Design review: a minibinder against an Exiguobacterium DUF2691 family protein

The surface covered on this DUF2691 family protein from Exiguobacterium is made mostly of loops, with a few strand and helix residues among them. It combines aromatic and aliphatic side chains with several aspartates, some neutral polar groups and an arginine. Every structure described here is predicted, and the changes in binding come from a computational assessment of those structures, not from measurement.

Target sequence: MNTIIDRFTSIQQVIDSLGTQVTKYNWMLTDVDGNIPDRHLHYFDDVREFEEGWVYWIKGEQLIQFVHMPDVYFIWGVFSGFDSKQYITFEQLDVYPFADGNAELWIESPHIQHRAAVCELILWDSSHVLLLSKNSELTEQFRKAHPDWRSLEEYNRTNELY

Starting binder, 83 residues: MTKEESKKLREEILEKYEEIKDNEEEAIKYIEELGEKYGVDKEEYQKVIAEGKKNGDFESTLKRLHFFIYLTSRLKKEKEKLQ

The predicted pose of the binder on its target:
């Protein structure tokens, strides 16, 4: 059950709209273009540079607080959500989730990039927000908060963006 | 402003910041120059400067100014399409 909001929505608005659902996950942030000020890096459990790019790990409770800190914004970013009750594996990065230049997000049946992730939240060039989710409760919460939501699959069939 | 123009502007800003990062006066002057060039209201870029001084973080300040310029340009274009 995949969802798109085809207008600018700030990370603050997005995270607020998901509410306590955010705390059910540990989050891996990749393909970030925006600003995560150094003075706020203490919110993150780990920050590492791989060949593919930077990877940030943050608990859901911390993510809620972090996004409201001064100077935090995302033009691009992929937030991969993992069940918070599962051990997060930081030591092996089998795939680097990305949005900028990723045509696979715009095919008829796009899928979550990391195999272990339950959901994938994407901020696309400050113009779209995508939520790909295996969790129907998360999807329903997001859609309720954004009445102008569209099915991502339907959007991709009819949208000339890609 | 296009995505490509925005990315180029961000690159220029960060490159300039690396040249001036130890000089608060130069950082403030550059913020003012960017604000004037892109038509940002004086009140707005003065607020940005004040926050940079408060936080000691003009890199974040310049990034936020770029984001404001890019977002404002996009929102203005969307509004004109609806008119």
């Amino acid at each position: 059950m995949n969802t798109i909001i085809d207008r600018f929505t700030s990370i603050q608005q997005v995270i607020d709209s998901l509410g306590t659902q955010v705390t059910k996950y540990n989050w891996m942030l990749t393909d970030v273009d925006g600003n995560i000020p150094d003075r706020h890096l203490h919110y993150f459990d780990d920050v590492r540079e791989f060949e593919e790019g930077w990877v940030y790990w943050i608990k859901g409770e911390q993510l809620i607080q972090f996004v409201h800190m001064p100077d935090v914004y995302f033009i691009w970013g992929v937030f991969s959500g993992f069940d918070s009750k599962q051990y997060i594996t930081f030591e092996q990065l089998d795939v680097y989730p990305f949005a900028d230049g990723n045509a696979e997000l715009w095919i008829e049946s796009p899928h979550i990039q990391h195999r272990a992730a339950v959901c994938e939240l994407i901020l696309w060039d400050s113009s779209h927000v995508l939520l790909l989710s295996k969790n129907s409760e998360l999807t329903e919460q997001f859609r309720k908060a954004h009445p102008d939501w569209r099915s991502l699959e339907e959007y991709n069939r009819t949208n000339e963006l890609y | 402003m296009t995505k490509e123009e925005s990315k180029k502007l961000r690159e220029e800003i960060l490159e300039k910041y690396e040249e001036i990062k130890d000089n608060e006066e130069e950082a403030i002057k550059y913020i003012e120059e960017l604000g004037e060039k892109y038509g940002v209201d004086k009140e707005e870029y003065q607020k940005v400067i004040a926050e940079g001084k408060k936080n000691g973080d003009f890199e974040s300040t310049l990034k936020r100014l770029h984001f404001f310029i890019y977002l404002t340009s996009r929102l203005k274009k969307e509004k004109e399409k609806l008119q």

From binder helix 1, K3, K7 and R10 reach target aspartates. N55 in helix 3 and D57 in the following loop meet target R39. Helix 4 supplies S60, K63, R64, F67, Y70, L71 and R74. Each trial modifies the running best, initially this design.

Trial 1 swaps K7N and R10D into helix 1, and is predicted to make a far poorer binder. Binder K7 forms a salt bridge with target D100, while R10 pairs with target D33 and hydrogen bonds to target Y73 and the G34 backbone. The variant cannot be placed reliably. Removing two positive charges and setting an acid near D33 plausibly turns attraction into repulsion.

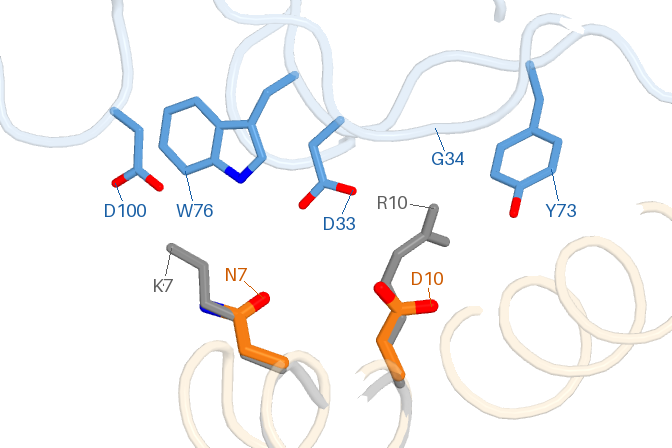
Binder R10D and K7N are overlaid on the earlier pose near target D33, Y73 and D100, with old side chains gray, new ones orange and target residues blue. Dashes in these pictures mark polar contacts in a single prediction; only those that persist from model to model count as bonds in the text.

The computed verdict on trial 2, K3Y with S60K, is sharply reduced binding. Binder K3 lies against target W76 and pairs with D100, while S60 hydrogen bonds to target N35 and touches D71. No dependable pose emerges. Tyrosine gives up the charge and lysine may be too long for the serine's space, so either could be responsible.

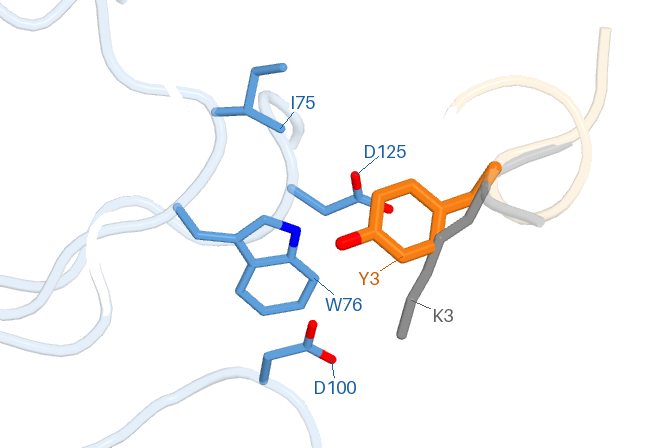
Binder K3Y is overlaid on the earlier pose near target W76 and D100.

For K63R and R74D in trial 3, the prediction is weaker binding than the running best. The binder adopts a different pose. Its residue 63 leaves target N35 and Y73 for a salt bridge with target D125, formerly the partner of binder R74, and the new aspartate finds no lasting contact. The arginine at 63 may be taking over the vacated acid at the expense of the original fit.

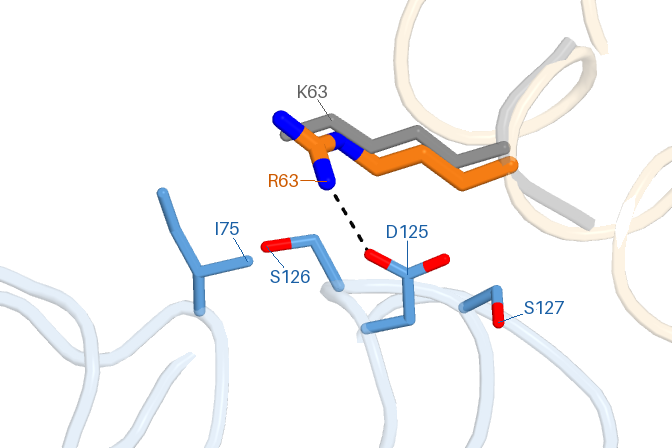
Binder K63R appears near target D125 and S126, with the old binder overlaid on the new pose.

Trial 4 carries R64D and L71F in helix 4 and is expected to underperform the running best by a wide margin. Binder R64 originally pairs with target D71, and binder L71 rests on target F8. The variant's placement is uncertain, but two facing acids and an oversized ring are both reasonable suspects.

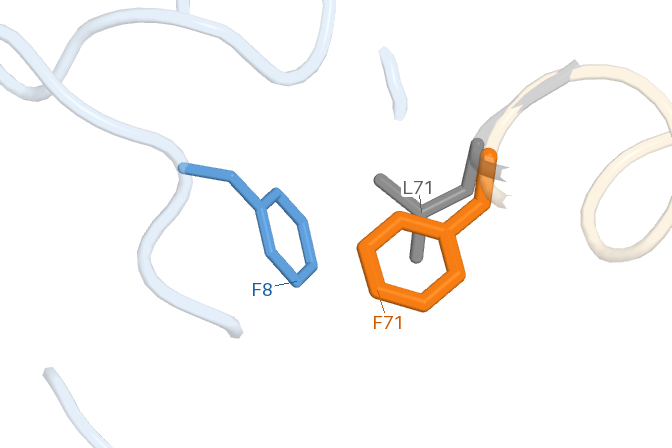
Binder L71F is overlaid on the earlier pose beside target F8.

In trial 5, S60T and S73L make the design a much poorer binder in the model. Both lie in helix 4, where S60 hydrogen bonds to target N35 and S73 has no consistent partner. Threonine keeps the hydroxyl, but its added methyl could disturb that bond. With no trustworthy pose, an effect of the leucine cannot be excluded.

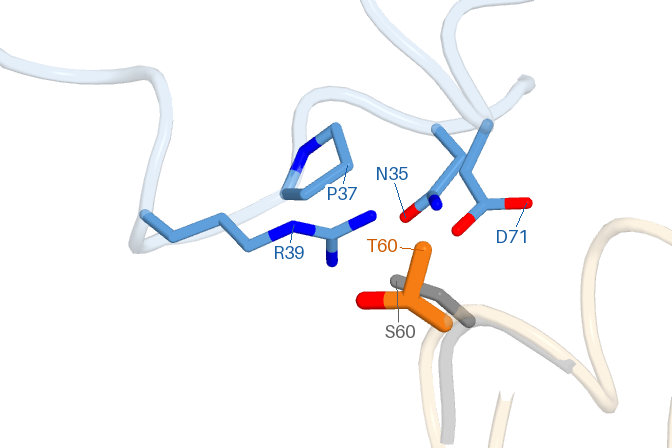
Binder S60T is overlaid on the earlier pose near target N35 and D71.

The verdict on K3V and K63Y, trial 6, is a large fall in predicted binding. Valine cannot reproduce the salt bridge from binder K3 to target D100. Tyrosine puts a rigid ring where the flexible K63 fits against target N35 and Y73. Either might unseat the binder, which finds no convincing position.

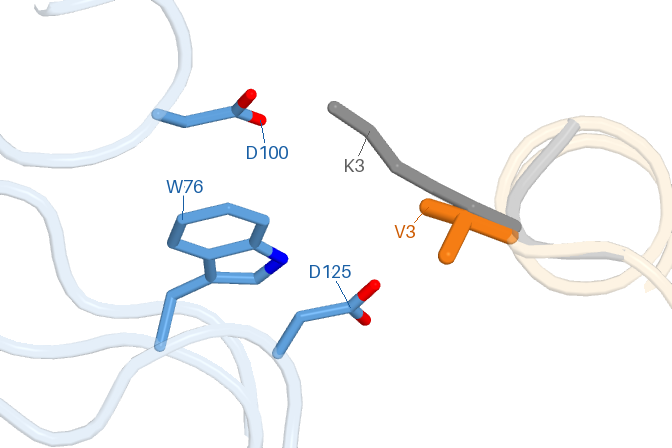
Binder K3V is overlaid on the earlier pose near target W76 and D100.

Trial 7 combines S60D and L71K, and the computed call is greatly weakened binding. The first swap would put an acid beside target D71, and the second a charge where leucine meets target F8. Both look chemically unsuitable, although there is no reliable complex to confirm it.

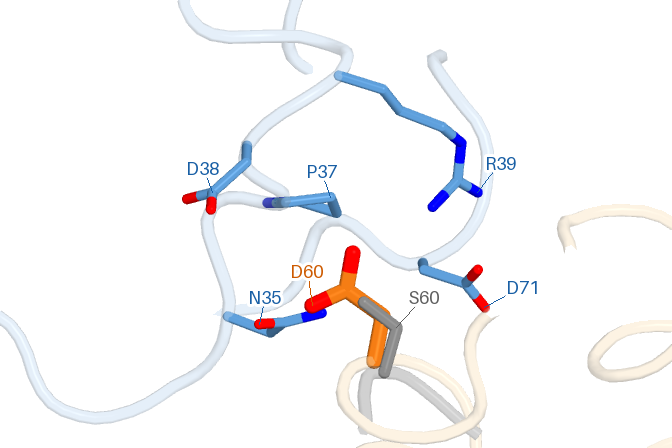
Binder S60D is overlaid on the earlier pose near target N35, R39 and D71.

The trial 8 binder, carrying N55T and R64N, is predicted to outperform the running best by far. In helix 3, T55 leans on target R39 as the asparagine did. In helix 4, N64 trades the salt bridge with target D71 for a hydrogen bond and settles against target D71 and Y73. A shorter side chain may let the helix seat more comfortably, but the gain belongs to the pair. Both swaps are carried forward.

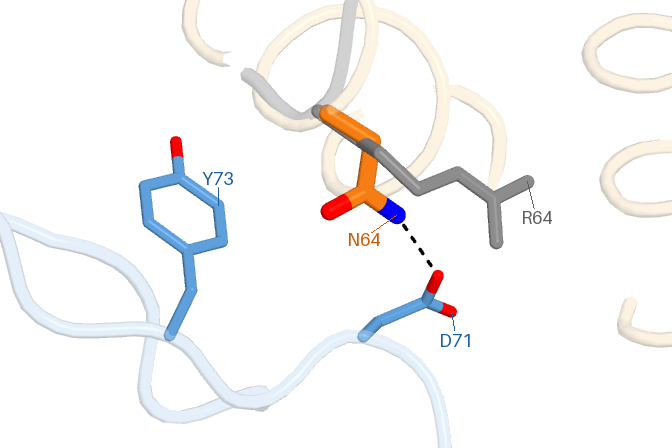
Binder R64N appears with target D71 and Y73.

Relative to that new running best, L71V and R74K in trial 9 make a better predicted binder. Binder V71 retains the contact with target F8. K74 keeps the arginine's salt bridge and hydrogen bond to target D125, and adds packing against target D125 and S126 and a hydrogen bond to S127. Meanwhile binder K7 loses its bridge to target D100, and R10 its hydrogen bonds to target G34 and Y73. A closer fit along helix 4 appears to outweigh those losses, and both swaps join the running best.

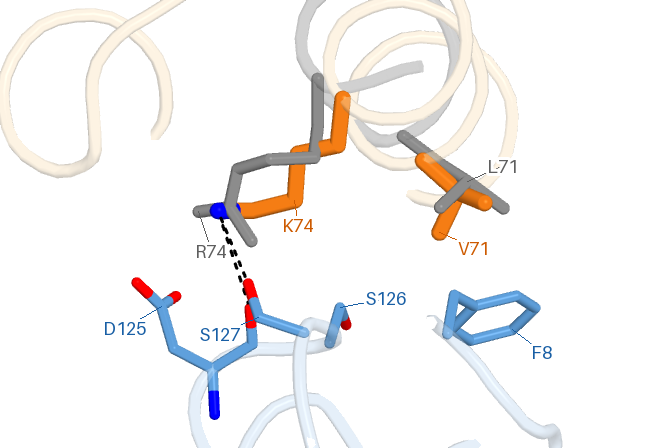
Binder R74K and L71V appear with target F8, D125, S126 and S127.

The modelled verdict on trial 10, R10K with S60T, is much reduced binding. Binder K10 still pairs with target D33, but T60 loses the hydrogen bond to target N35. Binder T55 and D57 also let go of target R39, and K63 stops packing against target N35. Gains by binder K3, K7 and Y70 at target D100 and D125 apparently do not compensate. As in trial 5, threonine at 60 is suspect but not isolated.

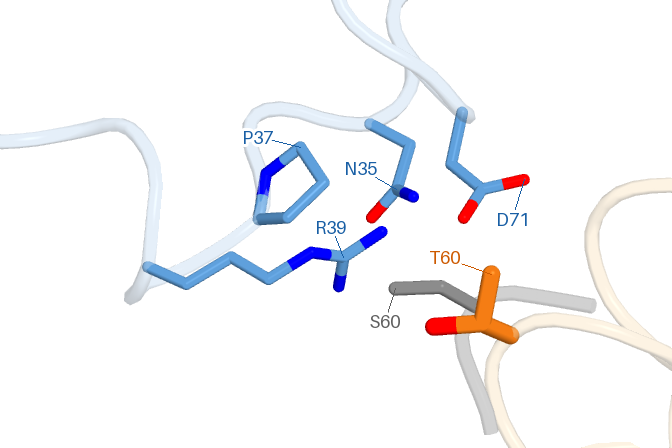
Binder S60T appears with target N35, P37, R39 and D71.

For trial 11, T55D and K74T, the prediction is severely weakened binding. The pose changes: binder D55 holds no stable contact, despite the prospect of pairing with target R39, and T74 touches target A103 instead of D125 through S127. As in trial 3, losing the positive charge at 74 accompanies a shift, which suggests that it helps locate the binder.

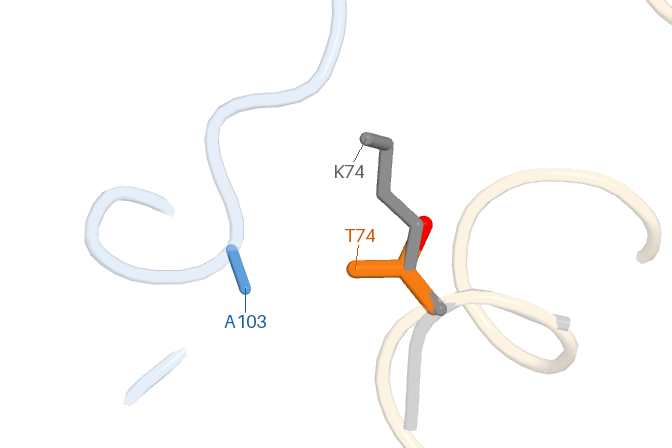
Binder K74T appears beside target A103, with the old binder overlaid on the new pose.

Carrying R10A and D57W, the trial 12 binder falls far short of the running best in computed binding. The swaps remove the charges that pair with target D33 and R39, respectively. No pose is well supported, consistent with one or both salt bridges helping to hold the binder in place.

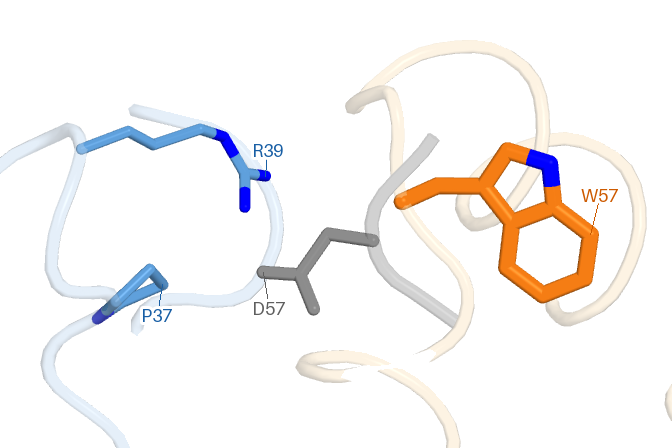
Binder D57W is overlaid on the earlier pose near target P37 and R39.

In trial 13, K7L and N64R are predicted to make a far poorer binder. In the running best, K7 only grazes target D100, and N64 now just brushes target D71 and Y73, so lost contacts hardly explain the result. The variant's position is uncertain. Restoring arginine may undo part of the trial 8 gain, or the charge of binder K7 may matter at a distance.

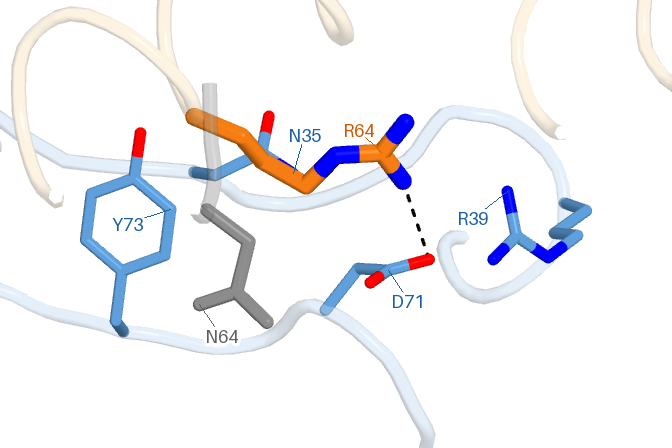
Binder N64R appears with target N35, R39, D71 and Y73.

The verdict on R10Y and F67I in trial 14 is a steep drop in expected binding. Binder F67 sits against target F8, Y73 and I75, a hydrophobic cluster that isoleucine probably cannot span as well. Tyrosine at 10 also forfeits the salt bridge to target D33. The model offers no firm placement, and the two effects cannot be separated.

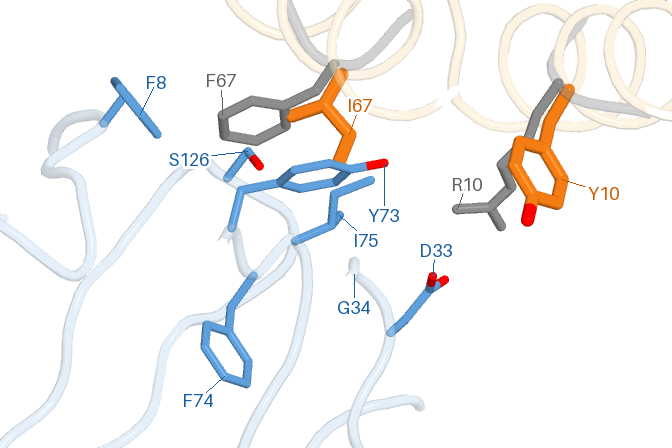
Binder F67I and R10Y are overlaid on the earlier pose near target F8, D33, Y73 and I75.

Trial 15 introduces K3I and S60L, and the call is much weaker predicted binding. These nonpolar side chains can supply neither the salt bridge to target D100 nor the hydrogen bond to target N35. The complex is poorly defined, suggesting that added hydrophobic bulk is no substitute for those interactions.

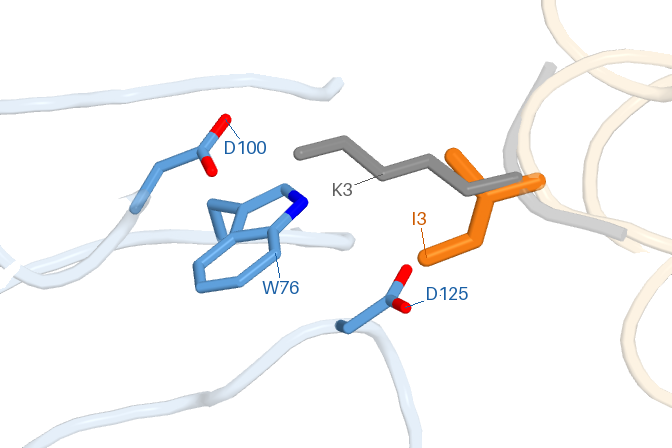
Binder K3I is overlaid on the earlier pose near target W76 and D100.

With T55K and D57R, trial 16 is expected to underperform the running best heavily. Both binder positions face target R39, one through packing and the other through a salt bridge. Two positive side chains would probably repel that arginine, and no credible pose results.

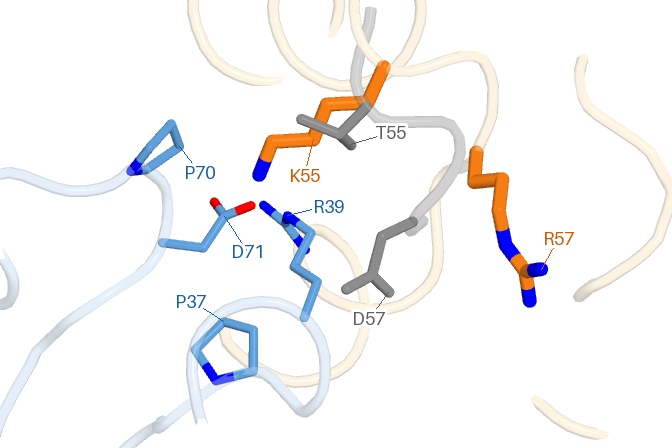
Binder T55K and D57R are overlaid on the earlier pose near target P37, R39, P70 and D71.

Relative to the running best, Y70F and K74R in trial 17 make a far poorer modelled binder. Binder Y70 rests on target I75 and hydrogen bonds to D125, whereas phenylalanine, lacking the hydroxyl, only skims both. Binder R74 keeps the salt bridge to target D125 but touches S127 without hydrogen bonding to it. The missing hydrogen bonds are a likely cost.

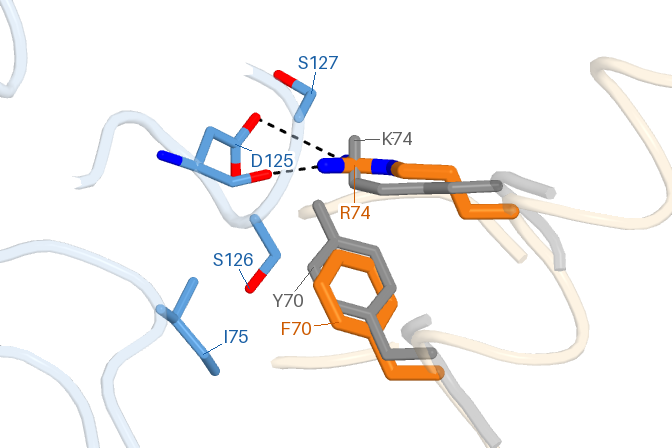
Binder K74R and Y70F appear with target I75, D125, S126 and S127.

The computed verdict on trial 18, E51M with K74R, is reduced binding. In helix 3, M51 makes fuller contact with target P70 than the glutamate did. Binder R74 still holds target D125 but lacks the lysine's packing and its hydrogen bond to target S127. The milder loss than in trial 17 hints that Y70F is costly, although M51 could be offsetting some harm here.

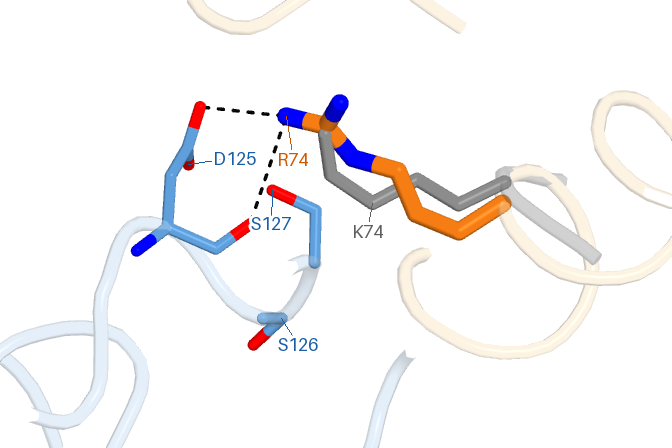
Binder K74R appears with target D125, S126 and S127.

The best design overall comes from trial 9 and carries N55T, R64N, L71V and R74K. It is predicted to bind far better than the start, and its interface is modelled with confidence.

Final binder: MTKEESKKLREEILEKYEEIKDNEEEAIKYIEELGEKYGVDKEEYQKVIAEGKKTGDFESTLKNLHFFIYVTSKLKKEKEKLQ

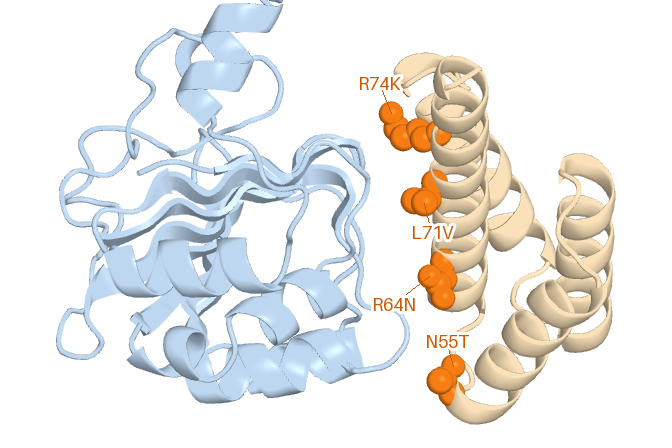
The final complex has the target in pale blue and the binder in pale orange, with side chains that differ from the start as orange spheres.

The predictions favor an interface carried by binder helix 4. Its core is an aromatic F67 against target F8, Y73 and I75, with a compact aliphatic V71 also on F8. Binder Y70 offers a hydroxyl to target D125, and lysine at 74 appears to suit the target's D125 to S127 stretch better than arginine. Earlier in the helix, the favored set is a small hydrogen-bonding S60 at target N35, a flexible K63 along target N35 and Y73, and a short neutral N64. Around that core, the model prefers complementary charges: binder K3 for target D100, R10 for target D33, and D57 for target R39, with a neutral T55 alongside.

The predictions disfavor like charges facing target D33, R39, D71 or D125, anything tried in place of serine at binder position 60, and loss of the charge at 3 or 74, the ring at 67 or the hydroxyl at 70. Because every trial changes two residues, these preferences for single positions remain inferences.